The target was an RNA-binding S4 domain-containing protein from Acuticoccus.

Target sequence: MADDATGQRLDKWLCYARFAKTRTVAQALVEGGKVRVNRVKITQPSRTVRTDDVLTIRLPRDVRVVRVIGFSDRRVSPAETAALYVILSDDG

Starting antibody Fv, numbered sequentially along each chain: VH: EVQLVESGGGLVQPGRSLRLSCAASGFPLKDTFMHWARQVPGKGLEWVSGIFGRGGIKEYADSVKGRFAMSRDNAKNSLYLEMNSLRTEDTALYYCAKDPGRPKIIGQNQMAVWGQGTTVTVSS VL: DIQMTQSPSSLSASVGDRVTITCRASQSLNTLHSWYQQKPGKAPKLLINSGFKRQSGVPPWFSGSGSGTDFTLTISSLQPEDFATYYCQQLYIIPLTFGQGTKVEIK

Predicted structure:
């Protein structure tokens, strides 16, 4: 049921997919150069991400590589994150 | 018509190397998600590695990480699996497979189209 | 790694029987799994994607259901061409592990 044709702002997606607690934290991650989309560093929080984009997200203790598979209009619960992305790699 | 043809398998001794090829037709490889899987005859399937989309990010199963290297030649529309330091437990039929990916399919790491496979036998 | 446990590992059935194969994941997948059919000497064939949609050319007597950790493939009326080995695969976290397979044999 994901809307893969529209996409979503990177900062919203990161927040709603629970990579950041708030939009402000998500914006800081992006502006700080912590996020790559298809291996390209993206510093504009408004950059649209789409289904099948592969994100590399540098977190304080972890690096996550994920495939975007869906979008939400709200921040999802931890159990619901599987509707938004597939994990391709994590520090583990 | 989407088609995948694997080649390069054979009989080799432990410790040696082989390079598998997967020739793709009917679609361009450059933006695709592609996978390798293997199967010991009469046994189950094991995911081996993947190359993920335009950025070409590569990931490997722990059993082959550091020994196998996946690559993609977009000009030849071919996918490769370079297998080094082969062990007897690497003996299997190796398949390449296409993920359905973008644009119209709900994106998951599915193996939608498979090749016929190429056999690798690692034996003394 | 996510473990995928299929049950049963094999079964014998007659044409026309209802066959149910289950797959249990070691952690929640939401619905991120798929089912494959493999006949002897052939490559696996994707049957049902994670949205429970049958792939092109898959007969209507195949269906999938489940969520979380428990998933079911149902063959509502087994046909002669359906004797094969069936695999589930989790699609959530690399490595994209398969179940060990379920061999469906003619009685």
């Amino acid at each position: 049921m994901a809307d893969d044709a529209t996409g979503q702002r990177l900062d919203k997606w990161l927040c709603y997919a629970r990579f950041a607690k708030t939009r402000t934290v998500a914006q800081a991650l992006v502006e700080g150069g912590k996020v790559r989309v298809n291996r390209v560093k993206i510093t504009q929080p408004s950059r649209t991400v789409r289904t099948d984009d592969v994100l590399t997200i540098r977190l304080p203790r972890d690096v996550r590589v994920v495939r975007v598979i869906g979008f939400s209009d709200r921040r999802v619960s931890p159990a619901e994150t599987a509707a938004l992305y597939v994990i391709l790699s994590d520090d583990g | 018509e989407v088609q995948l043809v694997e080649s390069g398998g054979g009989l080799v001794q432990p410790g040696r190397s082989l390079r598998l090829s997967c020739a793709a037709s009917g679609f361009p490889l450059k933006d695709t998600f592609m996978h390798w899987a293997r199967q010991v005859p009469g046994k189950g399937l094991e995911w081996v590695s993947g190359i993920f989309g335009r950025g070409g990010i590569k990931e490997y199963a722990d059993s082959v990480k550091g020994r196998f290297a996946m690559s993609r030649d977009n000009a030849k529309n071919s996918l490769y699996l370079e297998m080094n330091s082969l062990r007897t437990e690497d003996t299997a039929l190796y398949y390449c497979a296409k993920d359905p990916g973008r644009p119209k399919i709900i994106g998951q790491n599915q193996m939608a189209v498979w090749g016929q496979g190429t056999t690798v036998t690692v034996s003394s | 790694d996510i473990q995928m446990t299929q049950s049963p590992s094999s079964l014998s059935a007659s044409v026309g029987d209802r066959v149910t194969i289950t797959c249990r994941a070691s952690q929640s997948l939401n619905t991120l799994h798929s089912w494959y059919q493999q006949k002897p000497g052939k490559a696996p064939k994707l049957l049902i994607n994670s949205g429970f949609k049958r792939q092109s050319g898959v007969p209507p007597w195949f269906s999938g259901s489940g969520s979380g950790t428990d998933f079911t493939l149902t063959i509502s009326s087994l046909q002669p061409e359906d004797f094969a080995t069936y695999y589930c695969q989790q699609l959530y976290i690399i490595p994209l592990t398969f179940g060990q397979g379920t061999k469906v044999e003619i009685k």

All structures and outcomes described here were predicted by a structural model and have not been verified by measurement.

The first variant carried the heavy-chain swap P103W in CDR-H3, where the proline only grazed target D4. The result was a large predicted loss against the parent, the starting design. The model could not place the variant on the target with confidence. Although the proline made little contact, its rigid ring may have held the loop in shape, or the site may have lacked room for a tryptophan.

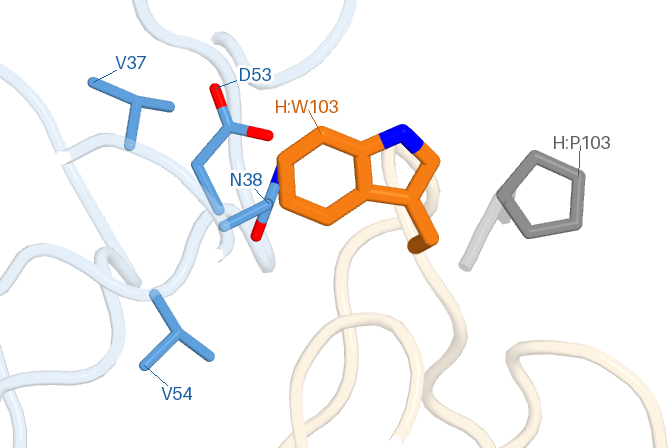
Heavy-chain P103W is overlaid on the parent's pose near target V37, N38, D53 and V54, with the old side chain in gray, the new one in orange and target residues in blue. In every panel, a dashed line is a polar contact in that particular model; the description keeps to bonds found in a majority of the models.

In CDR-H2, the swap F52L replaced a heavy-chain phenylalanine that packed against target L88. This produced a large predicted loss, and no reliable pose emerged. Leucine is also hydrophobic, so the result suggested that the size and flat face of the ring mattered here.

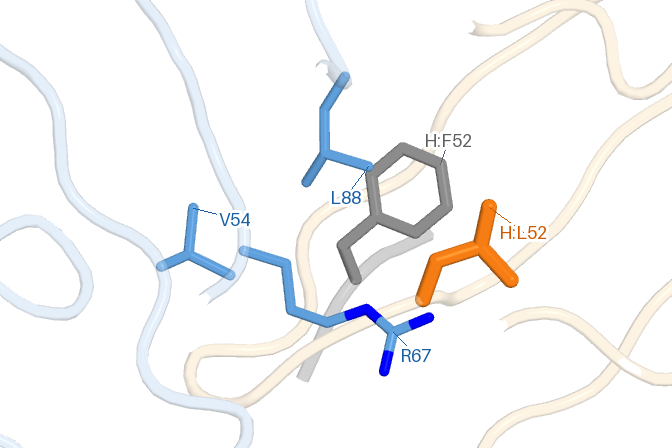
Heavy-chain F52L is shown with target V54, R67 and L88.

Heavy-chain N109, in CDR-H3, formed a hydrogen bond with target R67 and was changed by the swap N109T. A large predicted loss followed, with the placement of the antibody left uncertain. Threonine can also form hydrogen bonds, but its shorter, branched side chain may not have reached the arginine as the asparagine amide did.

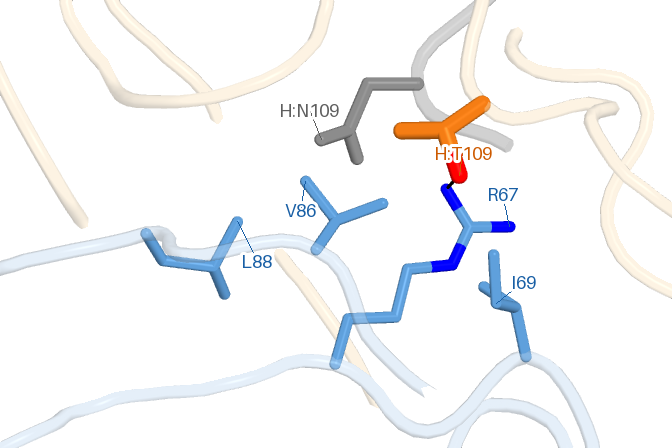
Heavy-chain N109T is shown with target R67, I69, V86 and L88.

The light-chain swap I93R altered a CDR-L3 residue that lay against target I87. It gave a predicted gain, and this variant became the parent. The arginine still packed on I87 and added a salt bridge with target D90. Its aliphatic stem probably stood in for the isoleucine while its charged tip reached an acidic partner.

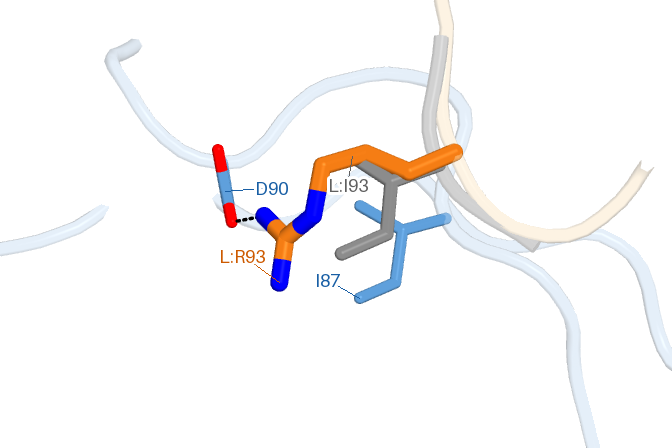
Light-chain I93R is shown with target I87 and D90.

The next variant combined heavy-chain G101Y and K104Y in CDR-H3. The glycine had made slight contact with target D52 and R67, and the lysine with target D3. Together the swaps caused a large predicted loss. No dependable complex was modelled. Two added rings could have crowded the loop or changed its shape, but their effects could not be separated.

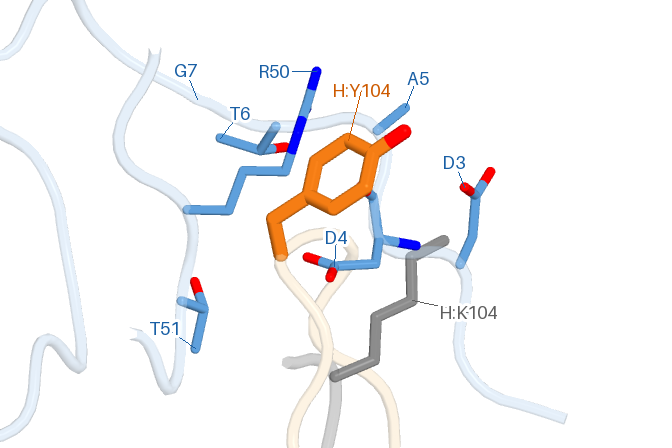
Heavy-chain K104Y is overlaid on the parent's pose near target D3, D4, R50 and T51.

Heavy-chain G101R was then paired with light-chain Y92N. Whereas the glycine only brushed target D52 and R67, the CDR-L3 tyrosine packed on target A82, V86 and I87 and shared a backbone-to-backbone hydrogen bond with I87. The outcome was a large predicted loss, without a trustworthy pose. The arginine may have been too bulky or been repelled by R67, and the asparagine offered less packing surface than tyrosine. Either swap could have been responsible.

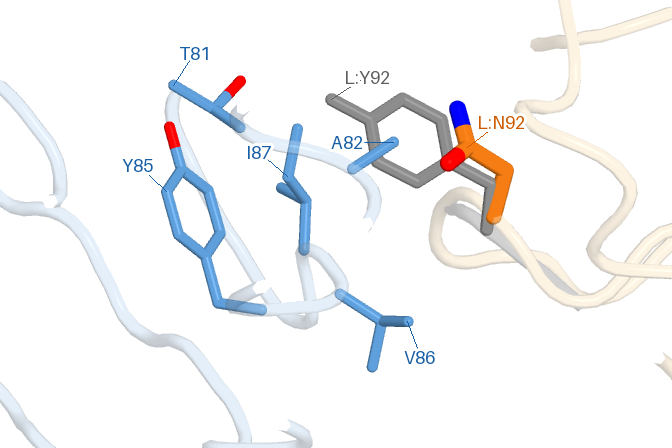
Light-chain Y92N is overlaid on the parent's pose near target A82, Y85, V86 and I87.

Heavy-chain G55F and G56R changed adjacent glycines in CDR-H2. G55 made a backbone hydrogen bond to target R39, which G56 touched lightly. This pair led to a large predicted loss, and the model did not settle on a pose. Glycines permit tight turns that other residues strain to adopt, and the new arginine may also have met like charge at R39. Neither explanation was tested on its own in this variant.

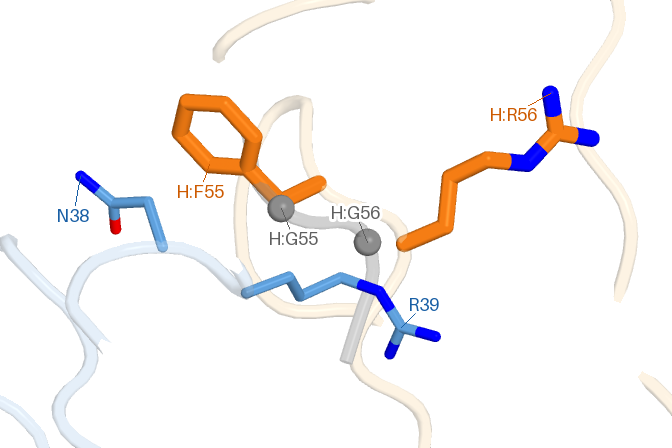
Heavy-chain G55F and G56R are shown with target N38 and R39.

Light-chain L91F and Y92W enlarged two neighboring CDR-L3 residues. The leucine had skimmed target V86, and the tyrosine had packed on target A82, V86 and I87. The variant showed a large predicted loss. F91 still made only marginal contact with V86, while W92 kept the packing and backbone hydrogen bond with I87 but no longer packed on A82 or V86. Packing of heavy-chain E59 on target L88 and of light-chain L32 on target I69 also disappeared. The two larger side chains together probably disturbed how the antibody sat on the target.

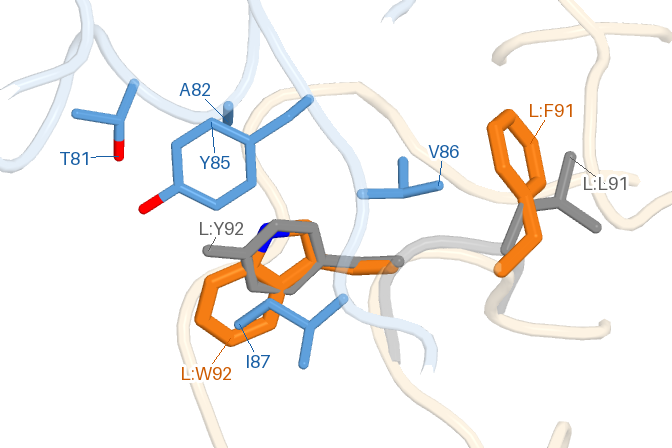
Light-chain L91F and Y92W are shown with target A82, Y85, V86 and I87.

The single heavy-chain swap G55K revisited the glycine whose backbone had bonded to target R39. It resulted in a predicted loss. The antibody adopted a different pose, in which the lysine had no consistent contact with the target. Giving up the glycine's backbone freedom was a plausible cause, as was bringing a positive charge toward R39.

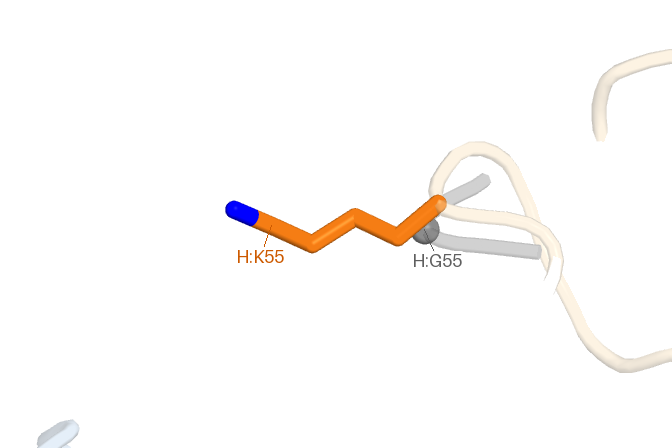
Heavy-chain G55K is shown with the parent overlaid on the variant's pose, and no target residue is near enough to be drawn.

Light-chain L91S and I94V shortened two CDR-L3 side chains. L91 had only a faint contact with target V86, while I94 packed on target L88 and formed a backbone-to-backbone hydrogen bond with target I87. A predicted gain resulted, and both swaps were carried into the new parent. S91 and V94 made the same contacts as their predecessors, and light-chain Y92 stopped packing on V86. The contacts therefore did not explain the gain. Smaller side chains may have let the loop settle more easily, but neither swap could be credited alone.

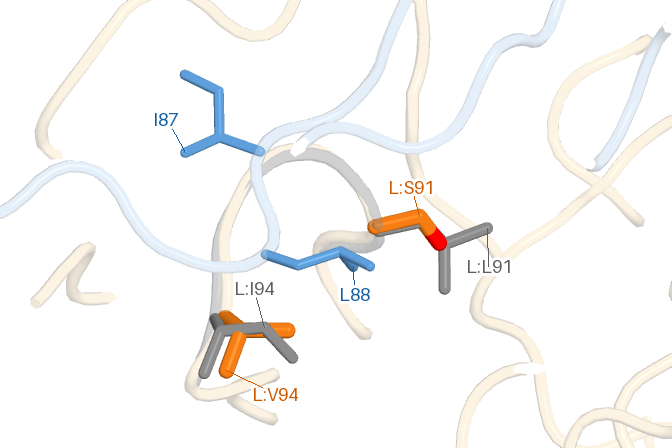
Light-chain L91S and I94V are shown with target I87 and L88.

Heavy-chain N109D placed an acid at the position that hydrogen-bonded to target R67. The model returned a large predicted loss. The aspartate formed no salt bridge with R67 and had no stable target contact at all. Heavy-chain Q108 lost its hydrogen bond to target D52 and its packing on R67, heavy-chain E59 lost its packing on target L88, and heavy-chain R102 came to rest against target I69. R67 already paired with heavy-chain D99, so a second acid may have been unwelcome, or the loop may have depended on the asparagine amide for its shape.

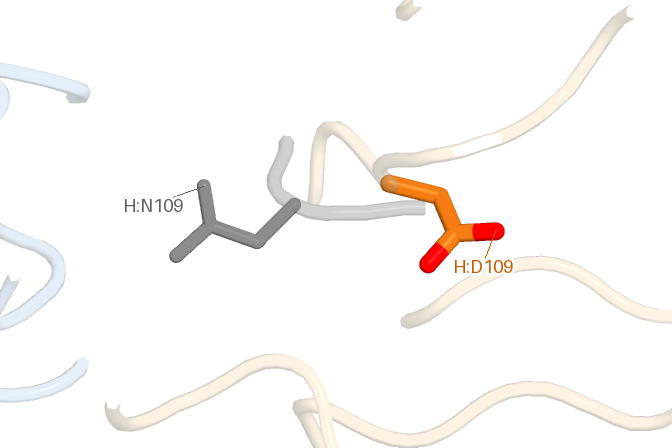
Heavy-chain N109D is shown with the parent overlaid on the variant's pose, and no target residue lies close enough to appear.

In CDR-H2, heavy-chain I57L exchanged a residue that packed on target R39, V54 and V65 for its isomer. There was essentially no predicted change, and the parent was retained. The leucine packed only on R39, and heavy-chain E59 no longer packed on target L88. The position appeared to tolerate a different hydrophobic shape despite the reduced contact.

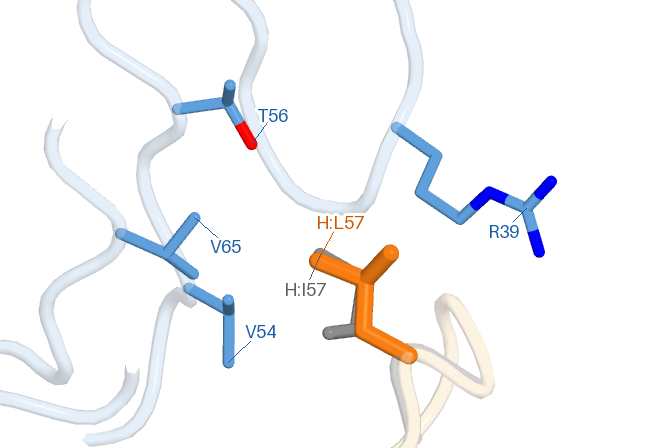
Heavy-chain I57L is shown with target R39, V54, T56 and V65.

Another variant joined heavy-chain F33G and G55N. F33, in CDR-H1, packed against target D52, V54 and R67, and G55 made light contact with target N38 and R39 in this parent. The combination brought a large predicted loss and could not be positioned reliably. Removing the ring probably left a cavity in the interface, although replacing G55 had already been unfavorable with lysine and may have contributed here.

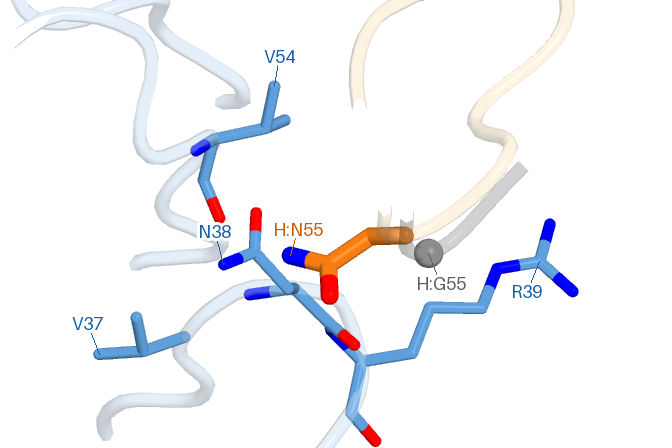
Heavy-chain G55N is overlaid on the parent's pose near target V37, N38, R39 and V54.

Heavy-chain N109R put a long, basic side chain in place of the asparagine bonded to target R67. This was a large predicted loss, with no well-defined pose. Repulsion from R67 may have played a part. However, neutral, acidic and basic replacements had all fared poorly, which pointed to a need for the particular size and hydrogen-bonding pattern of asparagine.

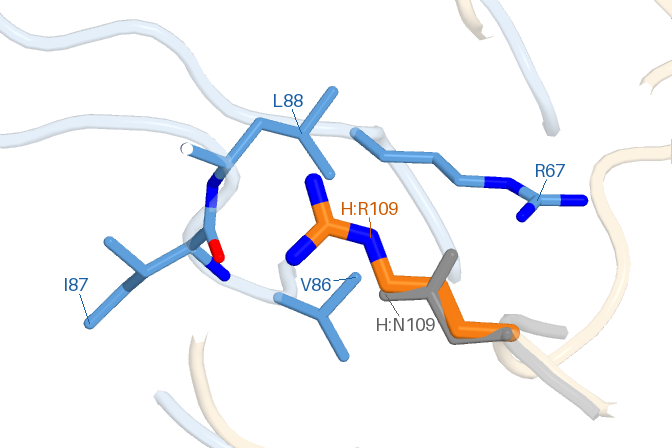
Heavy-chain N109R is shown in the parent's pose with target R67, V86, I87 and L88.

The light-chain swap Y92R replaced the tyrosine that now packed on target A82 and I87 and held a backbone hydrogen bond with I87. It yielded a predicted gain and was kept in the new parent. The arginine preserved those contacts and added a hydrogen bond to the backbone of target Y85, while heavy-chain I105 gained packing on target D52. An aromatic ring was thus not required. A long, flexible side chain apparently supplied similar packing while reaching a further polar partner.

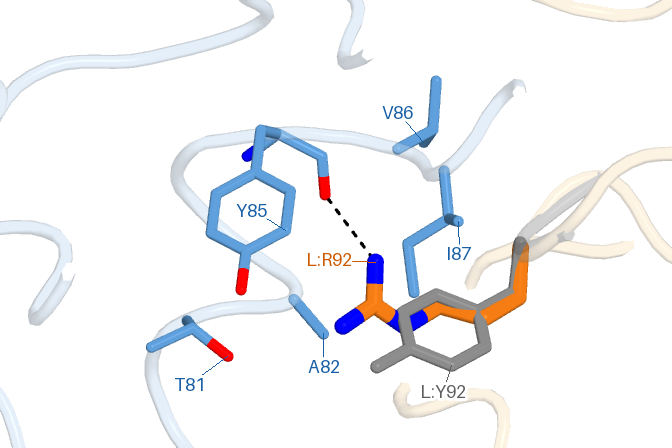
Light-chain Y92R is shown with target T81, A82, Y85, V86 and I87.

Heavy-chain E59D shortened a CDR-H2 acid that made only glancing contact with target L88 and S89. The swap registered a predicted loss and was not kept. The aspartate touched the same residues just as lightly, so the contacts offered no explanation.

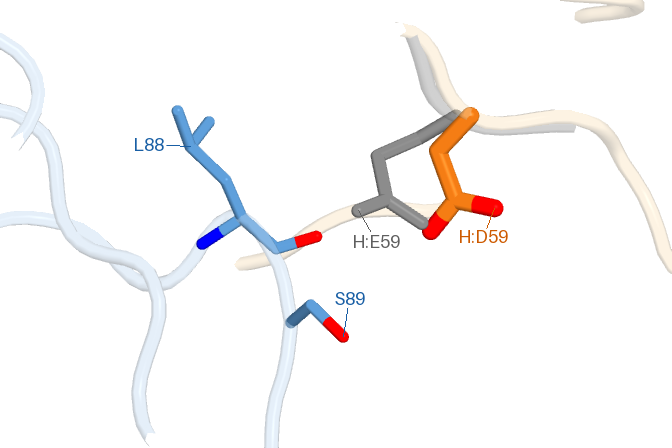
Heavy-chain E59D is shown with target L88 and S89.

The best design overall carried light-chain L91S, Y92R, I93R and I94V, all in CDR-L3, with the heavy chain unchanged. It showed a large predicted gain over the starting design, and its interface was modelled with confidence.

Final sequence: VH: EVQLVESGGGLVQPGRSLRLSCAASGFPLKDTFMHWARQVPGKGLEWVSGIFGRGGIKEYADSVKGRFAMSRDNAKNSLYLEMNSLRTEDTALYYCAKDPGRPKIIGQNQMAVWGQGTTVTVSS VL: DIQMTQSPSSLSASVGDRVTITCRASQSLNTLHSWYQQKPGKAPKLLINSGFKRQSGVPPWFSGSGSGTDFTLTISSLQPEDFATYYCQQSRRVPLTFGQGTKVEIK

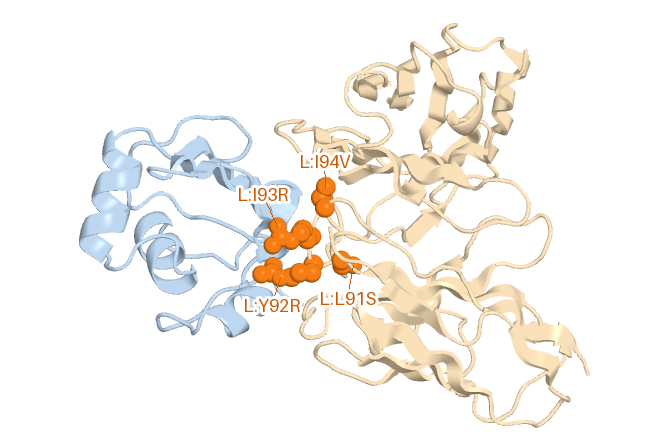
The final complex is shown with the target in pale blue, the antibody in pale orange and the side chains that differ from the start as orange spheres.

Overall, the predictions favored a binder that paired with the target strand around I87 and enclosed target R67. Along that strand, light-chain R92 and V94 formed backbone hydrogen bonds with I87. Arginine suited light-chain positions 92 and 93, where it combined packing with a bond to the target Y85 backbone or a salt bridge to target D90. Smaller residues were favored as a pair at light-chain 91 and 94, and light-chain N30 and L32 added packing at target A82.

On the heavy chain, the predictions favored keeping N109 as a neutral amide partner for target R67 and the F52 ring against target L88. Heavy-chain D99 supplied a salt bridge to R67, F33 covered target D52, V54 and R67, and R102, I105 and Q108 gathered around D52, though none of these was varied alone. Heavy-chain position 57 accepted isoleucine or leucine, and position 59 preferred glutamate to aspartate. Heavy-chain R54 remained near the like charge of target R47, at an untested cost. The predictions argued against replacing the glycines at heavy-chain 55, 56 and 101, although only 55 was tested singly. They also disfavored tryptophan in place of heavy-chain P103 and enlarging light-chain 91 and 92 together with bulkier aromatic residues.